# Side-chain recognition between a minibinder and a RelE/ParE family toxin

The target is a RelE/ParE family toxin from a type II toxin-antitoxin system of Actinomycetes. The site is a mostly helical surface, bordered by a strand and a loop, where hydrophobic and charged side chains lie close together.

Target sequence: MSDQSYRIEVSGSAMRALSRLPEKMADAVLRFLDGPLTENPMRVTKPLGAELDSMRSGYVGIAYRVLVRIDEDKRVVQVMRIAHRADAYRPF

Starting sequence of the 90-residue minibinder: MIRLIFMLLSFLAEEGFPSPSNLKIVVKLLRIIIRRIKREKGHPEGTDEFIEPARKIAEKADKVENDEKAIKKLDKELTKLLKSAKKRFQ

Backbone model:
Amino acid sequence: MSDQSYRIEVSGSAMRALSRLPEKMADAVLRFLDGPLTENPMRVTKPLGAELDSMRSGYVGIAYRVLVRIDEDKRVVQVMRIAHRADAYRPF
Amino acid sequence: MIRLIFMLLSFLAEEGFPSPSNLKIVVKLLRIIIRRIKREKGHPEGTDEFIEPARKIAEKADKVENDEKAIKKLDKELTKLLKSAKKRFQ
Repeated sequence: MSDQSYRIEVSGSAMRALSRLPEKMADAVLRFLDGPLTENPMRVTKPLGAELDSMRSGYVGIAYRVLVRIDEDKRVVQVMRIAHRADAYRPF
Repeated sequence: MIRLIFMLLSFLAEEGFPSPSNLKIVVKLLRIIIRRIKREKGHPEGTDEFIEPARKIAEKADKVENDEKAIKKLDKELTKLLKSAKKRFQ
């Protein structure tokens, strides 16, 4: 088991979503990205299926989701979407 | 978290702010990092040297619209601020 942390990359669309969040929620998302997600992304995310089967979902509070793609070999987590749970799982 | 925010700000500054949404992202990130630095007890000397310029950049970015000269000037100001802060937060 590796203790090396992952590198975080944030897509342009996820960056735009972050800019639209209330500051308190943006802060909470950033804490999730910089902490649990970098330390053990597989532990803090759940696999998705169907059209999203290459991705995983992390939870920030009750209402928000962070969709990621994990490259375990390069130890990179790509943040592909940050959205309210009501529309987080729509196809890309 | 401070390191992640600096990485995101550096990326945005390198792009040169091609859209108004990039400026909104910069404002939000600067406000968050200022609040985080202010919450630290025993913060290092020079913290005020970051907070004041960062607040001024955020205020200017919040007001600027379609002024290419002002946007380029803000990009230079942000790049300079991030370079000086990198030595402190490495």

Every structure and binding effect described here is a computational prediction, with no experimental measurement behind it.

At the start, the binder's Met1 and first helix cover the target's Val10, Met15, Leu30, Leu33 and Asp34. Its second helix runs from the target's Met15 and Ser19 past Glu23 and Ala26 to Asp27 and Arg31. Each round makes one replacement in the running best and is judged against that design.

## Round 1: K28I

K28I, in the binder's second helix, gives a better predicted binder. Lys28 lies against the target's Leu18 and Ser19 and hydrogen-bonds to the backbone of Leu21. Ile28 keeps only the Ser19 contact, and the binder's Met1 also loses touch with the target's Asp27. These losses do not explain the gain, though a compact hydrophobic side chain may cost less to bury than a flexible, charged one. K28I is carried forward.

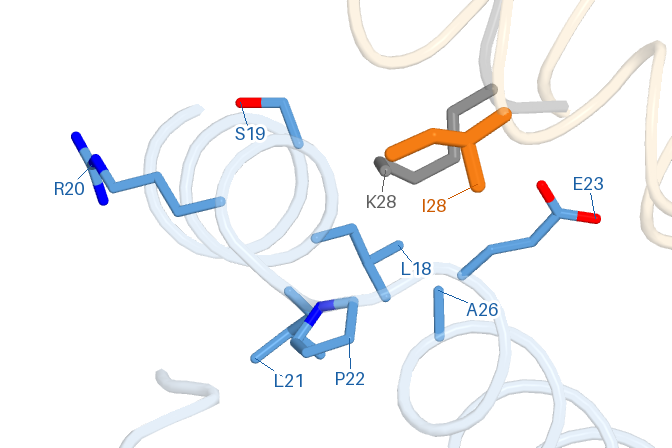
K28I with the target's Leu18, Ser19, Leu21, Glu23 and Ala26, showing the old side chain in gray, the new one in orange and target residues in blue. These views use one predicted model apiece and draw its polar contacts as dashes; the text counts only contacts that most of the models share.

## Round 2: I25S

With I25S, the design ranks far lower. Ile25, in the second helix, rests against the target's Ser19 and touches Met15 in the starting complex. The serine variant cannot be placed reliably on the target. A small polar group probably leaves this partly hydrophobic surface poorly covered, and isoleucine stays.

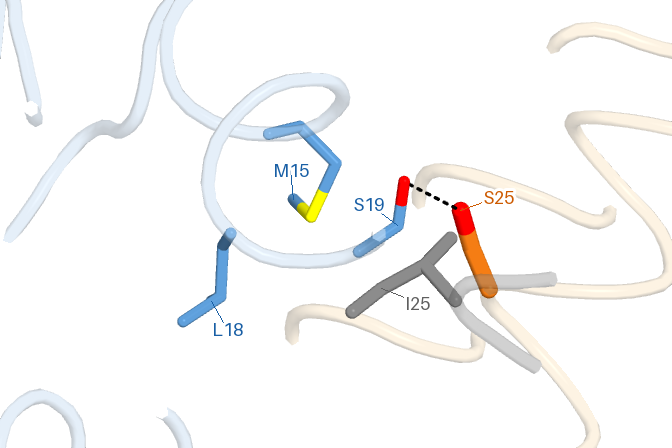
I25S beside the target's Met15, Leu18 and Ser19.

## Round 3: I5V

I5V is expected to reduce affinity. From the first helix, Ile5 only just reaches the target's Leu30, and with valine the modelled binding arrangement becomes uncertain. Valine is one carbon shorter, which may be enough to break a marginal contact. The replacement is dropped.

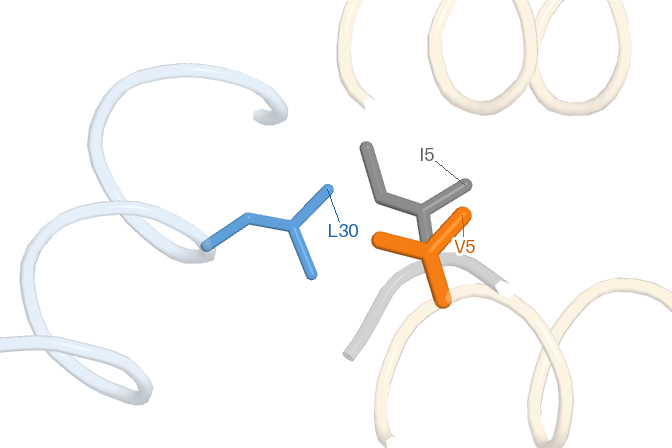
I5V and the target's Leu30.

## Round 4: R36Y

The predicted effect of R36Y is positive. Arg36, in the second helix, forms a salt bridge with the target's Asp27 in the starting design, but in the running best its notable feature is its closeness to the target's Arg31, another positive charge. Tyr36 is neutral and hydrogen-bonds to Asp27. The gain plausibly comes from relieving repulsion while engaging the acid. R36Y joins K28I in the running best.

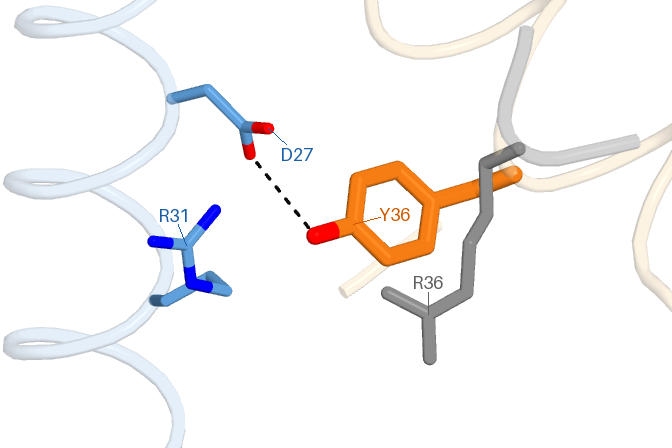
R36Y with the target's Asp27 and Arg31.

## Round 5: I32M

I32M makes a poorer predicted binder. Ile32, in the second helix, nestles among the target's Glu23, Ala26, Asp27 and Leu30, whereas methionine reaches only Asp27 and Leu30. Elsewhere, the binder's Ile5 and Ile28 part from the target's Leu30 and Ser19, respectively. The binder's Arg35 also loses its salt bridge to Glu23 and approaches the target's Arg31. The longer, unbranched side chain appears to unsettle the surrounding fit, and it is not kept.

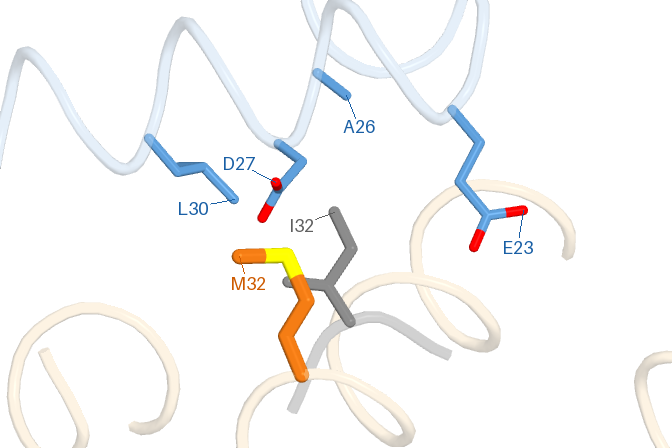
I32M among the target's Glu23, Ala26, Asp27 and Leu30.

## Round 6: L29I

L29I is expected to reduce affinity sharply. Leu29, in the second helix, merely grazes the target's Leu30, yet the isoleucine variant has no dependable modelled pose. So light a contact does not account for the result. Branching nearer the backbone may disturb the packing of the binder's own helices. Leucine is retained.

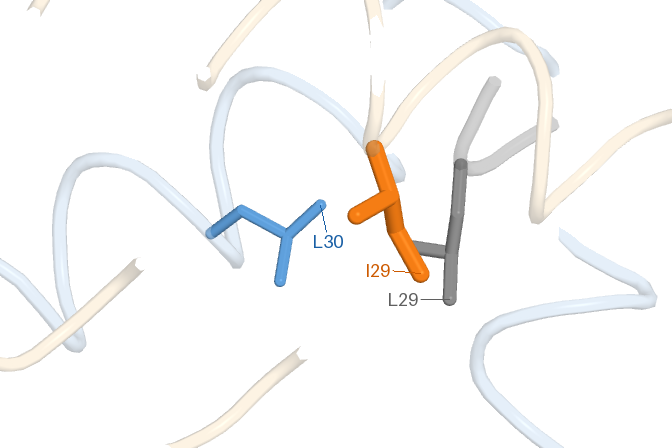
L29I near the target's Leu30.

## Round 7: L4N

The design carrying L4N ranks far lower and is set aside. Leu4, in the first helix, lies against the target's Asp34, and also meets Leu33 in the starting complex. With asparagine, no convincing complex emerges. Although the contact partner is an acid, the surroundings are largely hydrophobic, and an amide would probably shed water there without adequate compensation.

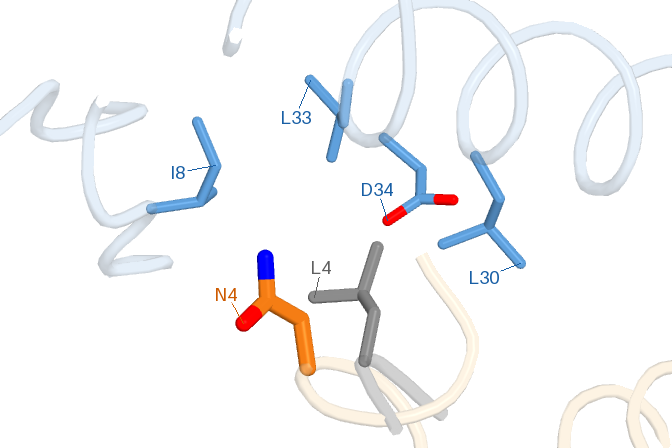
L4N, with the variant superimposed on the earlier design's pose, beside the target's Ile8, Leu30, Leu33 and Asp34.

## Round 8: L8S

L8S has a strongly negative predicted effect. Leu8 extends from the first helix to the target's Val10 and Met15, bridging a strand and a helix. Serine is too short and polar to offer the same hydrophobic cover, which is likely why the variant's position on the target is unresolved. Leu8 remains.

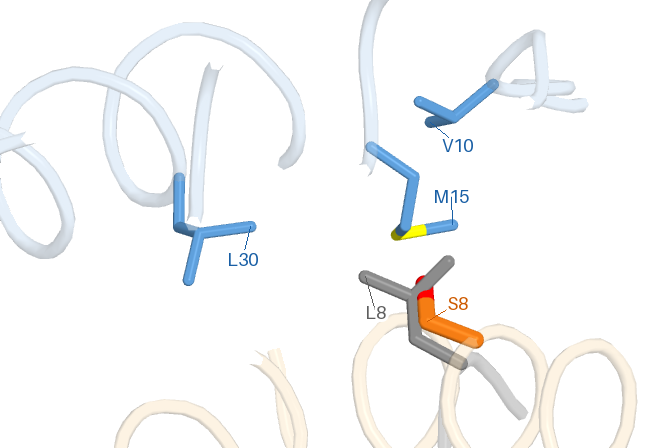
L8S with the target's Val10, Met15 and Leu30.

## Round 9: I32V

I32V ranks lower than the running best. Where Ile32 spans the target's Glu23, Ala26, Asp27 and Leu30, valine only brushes Asp27. The binder's Phe11 and Leu29 pick up contacts with the target's Gly12 and Leu30, but its Ile5, Ile25 and Ile28 lose theirs with Leu30, Met15 and Ser19, respectively. Together with the methionine result, this suggests that the position needs isoleucine's size as well as its branching. Valine is not adopted.

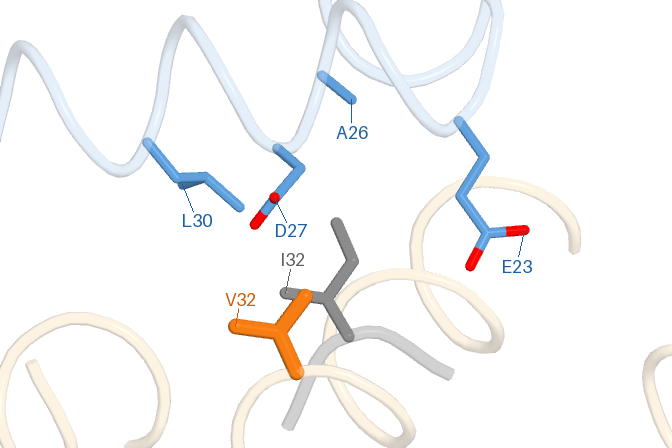
I32V among the target's Glu23, Ala26, Asp27 and Leu30.

## Round 10: R35L

Introducing R35L yields a poorer predicted binder. Arg35, in the second helix, forms salt bridges with the target's Glu23 and Asp27, while leucine makes no lasting contact with the target. This acidic patch seems to call for a long, positively charged partner, so arginine stays.

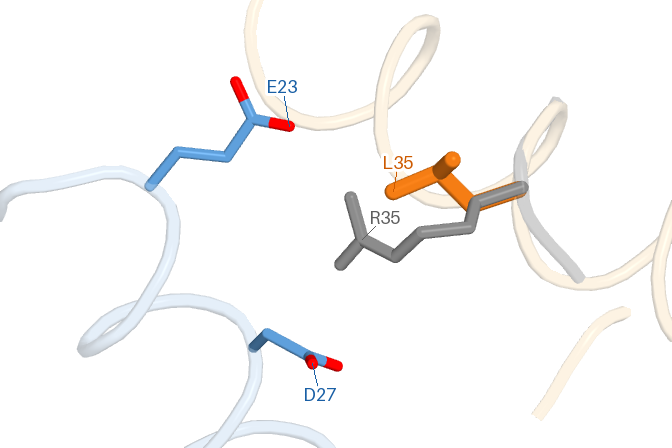
R35L with the target's Glu23 and Asp27.

## Round 11: Y36S

For Y36S, the predicted effect is negative. The binder's Tyr36 hydrogen-bonds to the target's Asp27, but serine finds no stable partner. Both side chains are neutral and carry a hydroxyl, so the difference is probably reach: the ring holds the group out to the acid. Tyrosine is kept.

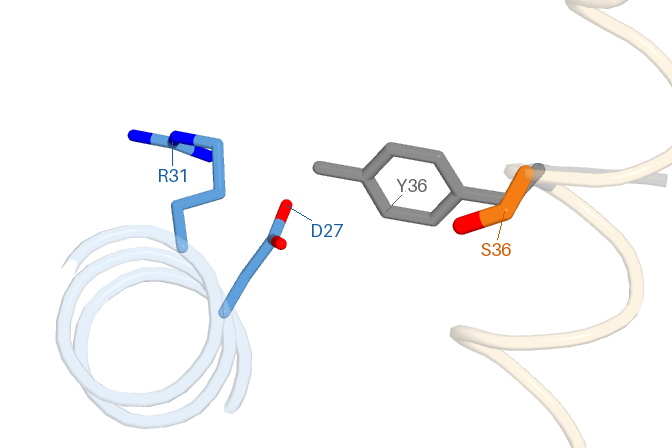
Y36S with the target's Asp27 and Arg31.

## Round 12: I32P

I32P is a much poorer predicted binder and is discarded. It removes the isoleucine that fits among the target's Glu23, Ala26, Asp27 and Leu30, and no trustworthy pose results. Proline lacks a backbone amide hydrogen and tends to bend helices, so the second helix may be distorted as well as stripped of a contact.

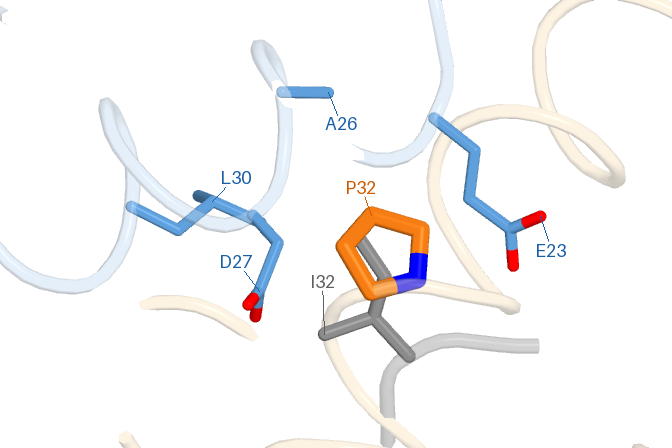
I32P among the target's Glu23, Ala26, Asp27 and Leu30.

## Round 13: M1N

A large drop in affinity is expected from M1N. Met1, in the loop at the binder's amino terminus, lies across the target's Leu30, Arg31 and Asp34, and makes a backbone hydrogen bond to Asp34. The asparagine variant does not settle clearly on the site. Since asparagine could in principle make the same backbone bond, the loss of methionine's long nonpolar side chain is the likelier cause. Met1 is retained.

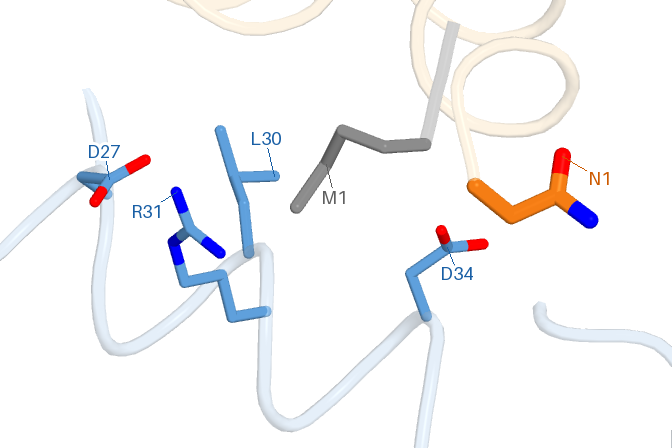
M1N with the target's Asp27, Leu30, Arg31 and Asp34.

## Round 14: I32K

With I32K, the design ranks far lower. Lysine touches the target's Asp27 and Leu30 and adds a salt bridge to Asp27, but gives up isoleucine's contacts with Glu23 and Ala26. The binder's Tyr36 loses its hydrogen bond to Asp27, and its Ile5 and Ile28 come away from Leu30 and Ser19. A new ion pair apparently cannot repay the lost packing, especially with an acid that is already engaged. Isoleucine stays.

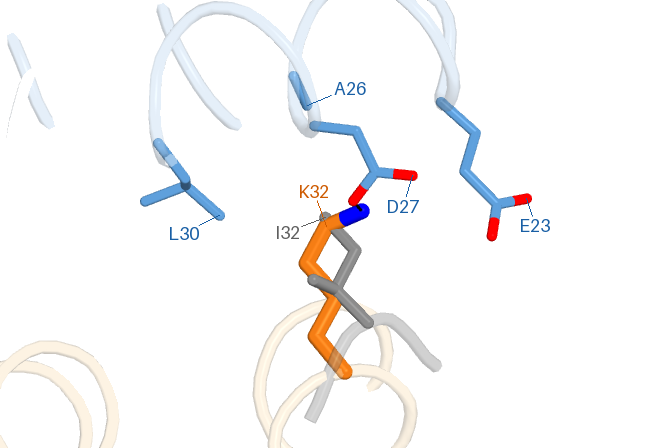
I32K among the target's Glu23, Ala26, Asp27 and Leu30.

## Round 15: L4P

The predicted effect of L4P is strongly negative. The binder's Leu4 sits against the target's Asp34, and with proline the placement of the binder is in doubt. Proline may perturb the beginning of the first helix, but it also shares with asparagine the lack of a projecting hydrophobic side chain. The running best is unchanged.

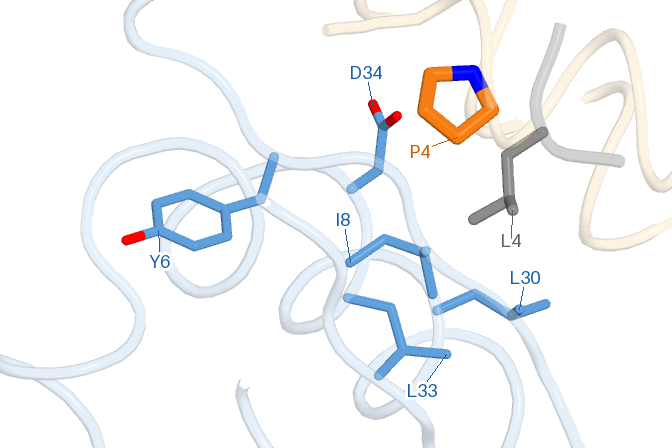
L4P with the target's Tyr6, Ile8, Leu30, Leu33 and Asp34.

## Round 16: I25V

I25V is expected to enhance affinity substantially. In the running best, Ile25 touches the target's Met15, Arg16 and Ser19. Valine keeps Met15 and Arg16 and releases Ser19, while the binder's Ile28 gains contacts with the target's Glu23 and Ala26. The smaller side chain may let the second helix seat more snugly, and unlike serine it preserves a branched hydrophobic surface against Met15. I25V is carried forward with K28I and R36Y.

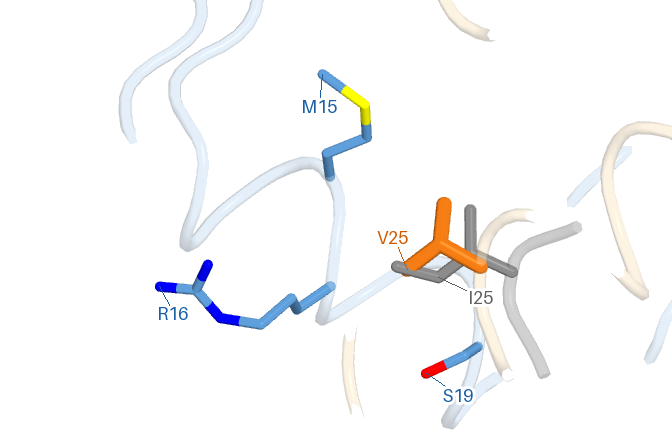
I25V beside the target's Met15, Arg16 and Ser19.

## Round 17: Y36R

Y36R, which restores the starting residue, ranks lower. The binder's Tyr36 both leans on the target's Asp27 and hydrogen-bonds to it. Arginine instead lies against the target's Arg31, bringing positive charges together. The preference for tyrosine therefore holds with Val25 present, consistent with the repulsion inferred earlier, and Tyr36 remains.

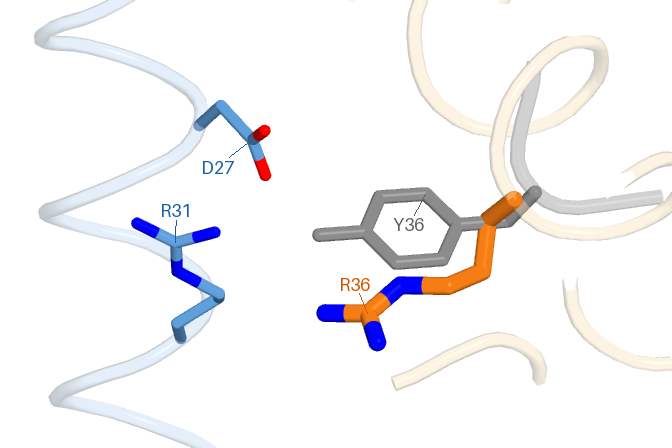
Y36R with the target's Asp27 and Arg31.

## Round 18: L4S

L4S gives a far poorer predicted binder and is not kept. Serine replaces the leucine that meets the target's Asp34, and the model offers no reliable binding geometry. Asparagine, proline and serine differ in their backbone preferences, so their common outcome points to the loss of leucine's hydrophobic bulk, whether it serves the interface, the binder's own core or both.

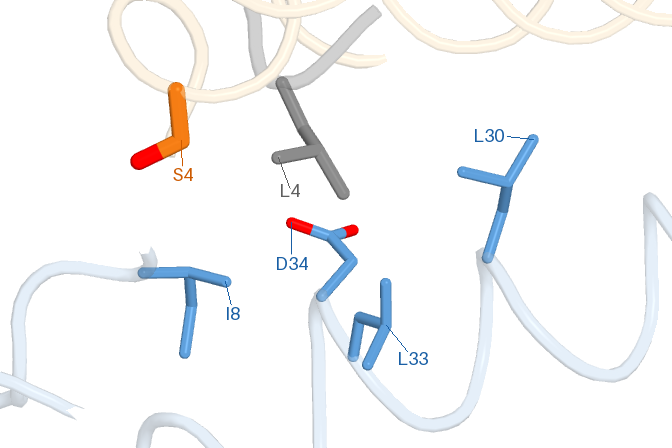
L4S with the target's Ile8, Leu30, Leu33 and Asp34.

## The resulting design

The best design overall combines I25V, K28I and R36Y, all in the second helix. It ranks far higher than the starting design, and its interface is predicted with confidence.

Final sequence: MIRLIFMLLSFLAEEGFPSPSNLKVVVILLRIIIRYIKREKGHPEGTDEFIEPARKIAEKADKVENDEKAIKKLDKELTKLLKSAKKRFQ

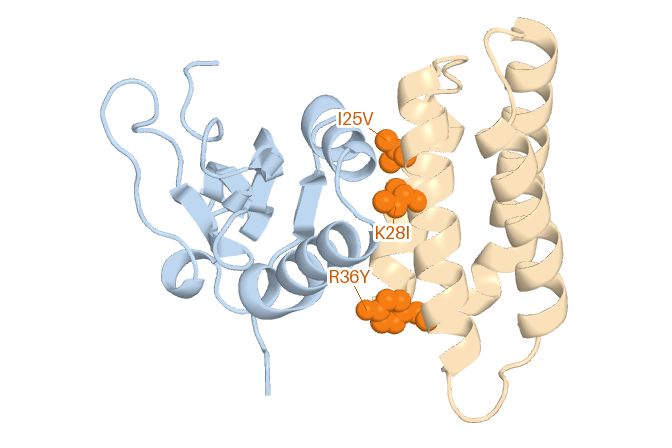
The whole final complex, with the target in pale blue, the binder in pale orange and the side chains that differ from the start as orange spheres.

## What the target wants from a binder

The predictions favor sizeable nonpolar side chains at the binder's amino-terminal end: Met1 across the target's Leu30, Arg31 and Asp34, Leu4 by Asp34, Ile5 reaching Leu30, and Leu8 over Val10 and Met15. The binder's Phe11 and Leu12 also cover Met15, and its Ser21 touches Arg16, though these positions are untested.

Along the second helix, the predicted preferences depend closely on shape. Valine suits position 25, against the target's Met15 and Arg16, and isoleucine is preferred to lysine at 28, by Glu23 and Ala26. Leucine is preferred to isoleucine at 29. At 32, isoleucine outranks every alternative tried in the space among the target's Glu23, Ala26, Asp27 and Leu30. The acids are best served by Arg35, which pairs with Glu23 and Asp27, and by a neutral, long-reaching hydrogen-bond donor such as Tyr36.

The predictions argue against small polar residues at binder positions 1, 4, 8 and 25, shorter side chains at 5 and 32, and proline at 4 or 32. They also disfavor a positive charge at 36, next to the target's Arg31, and a salt bridge at 32 gained at the expense of close hydrophobic packing.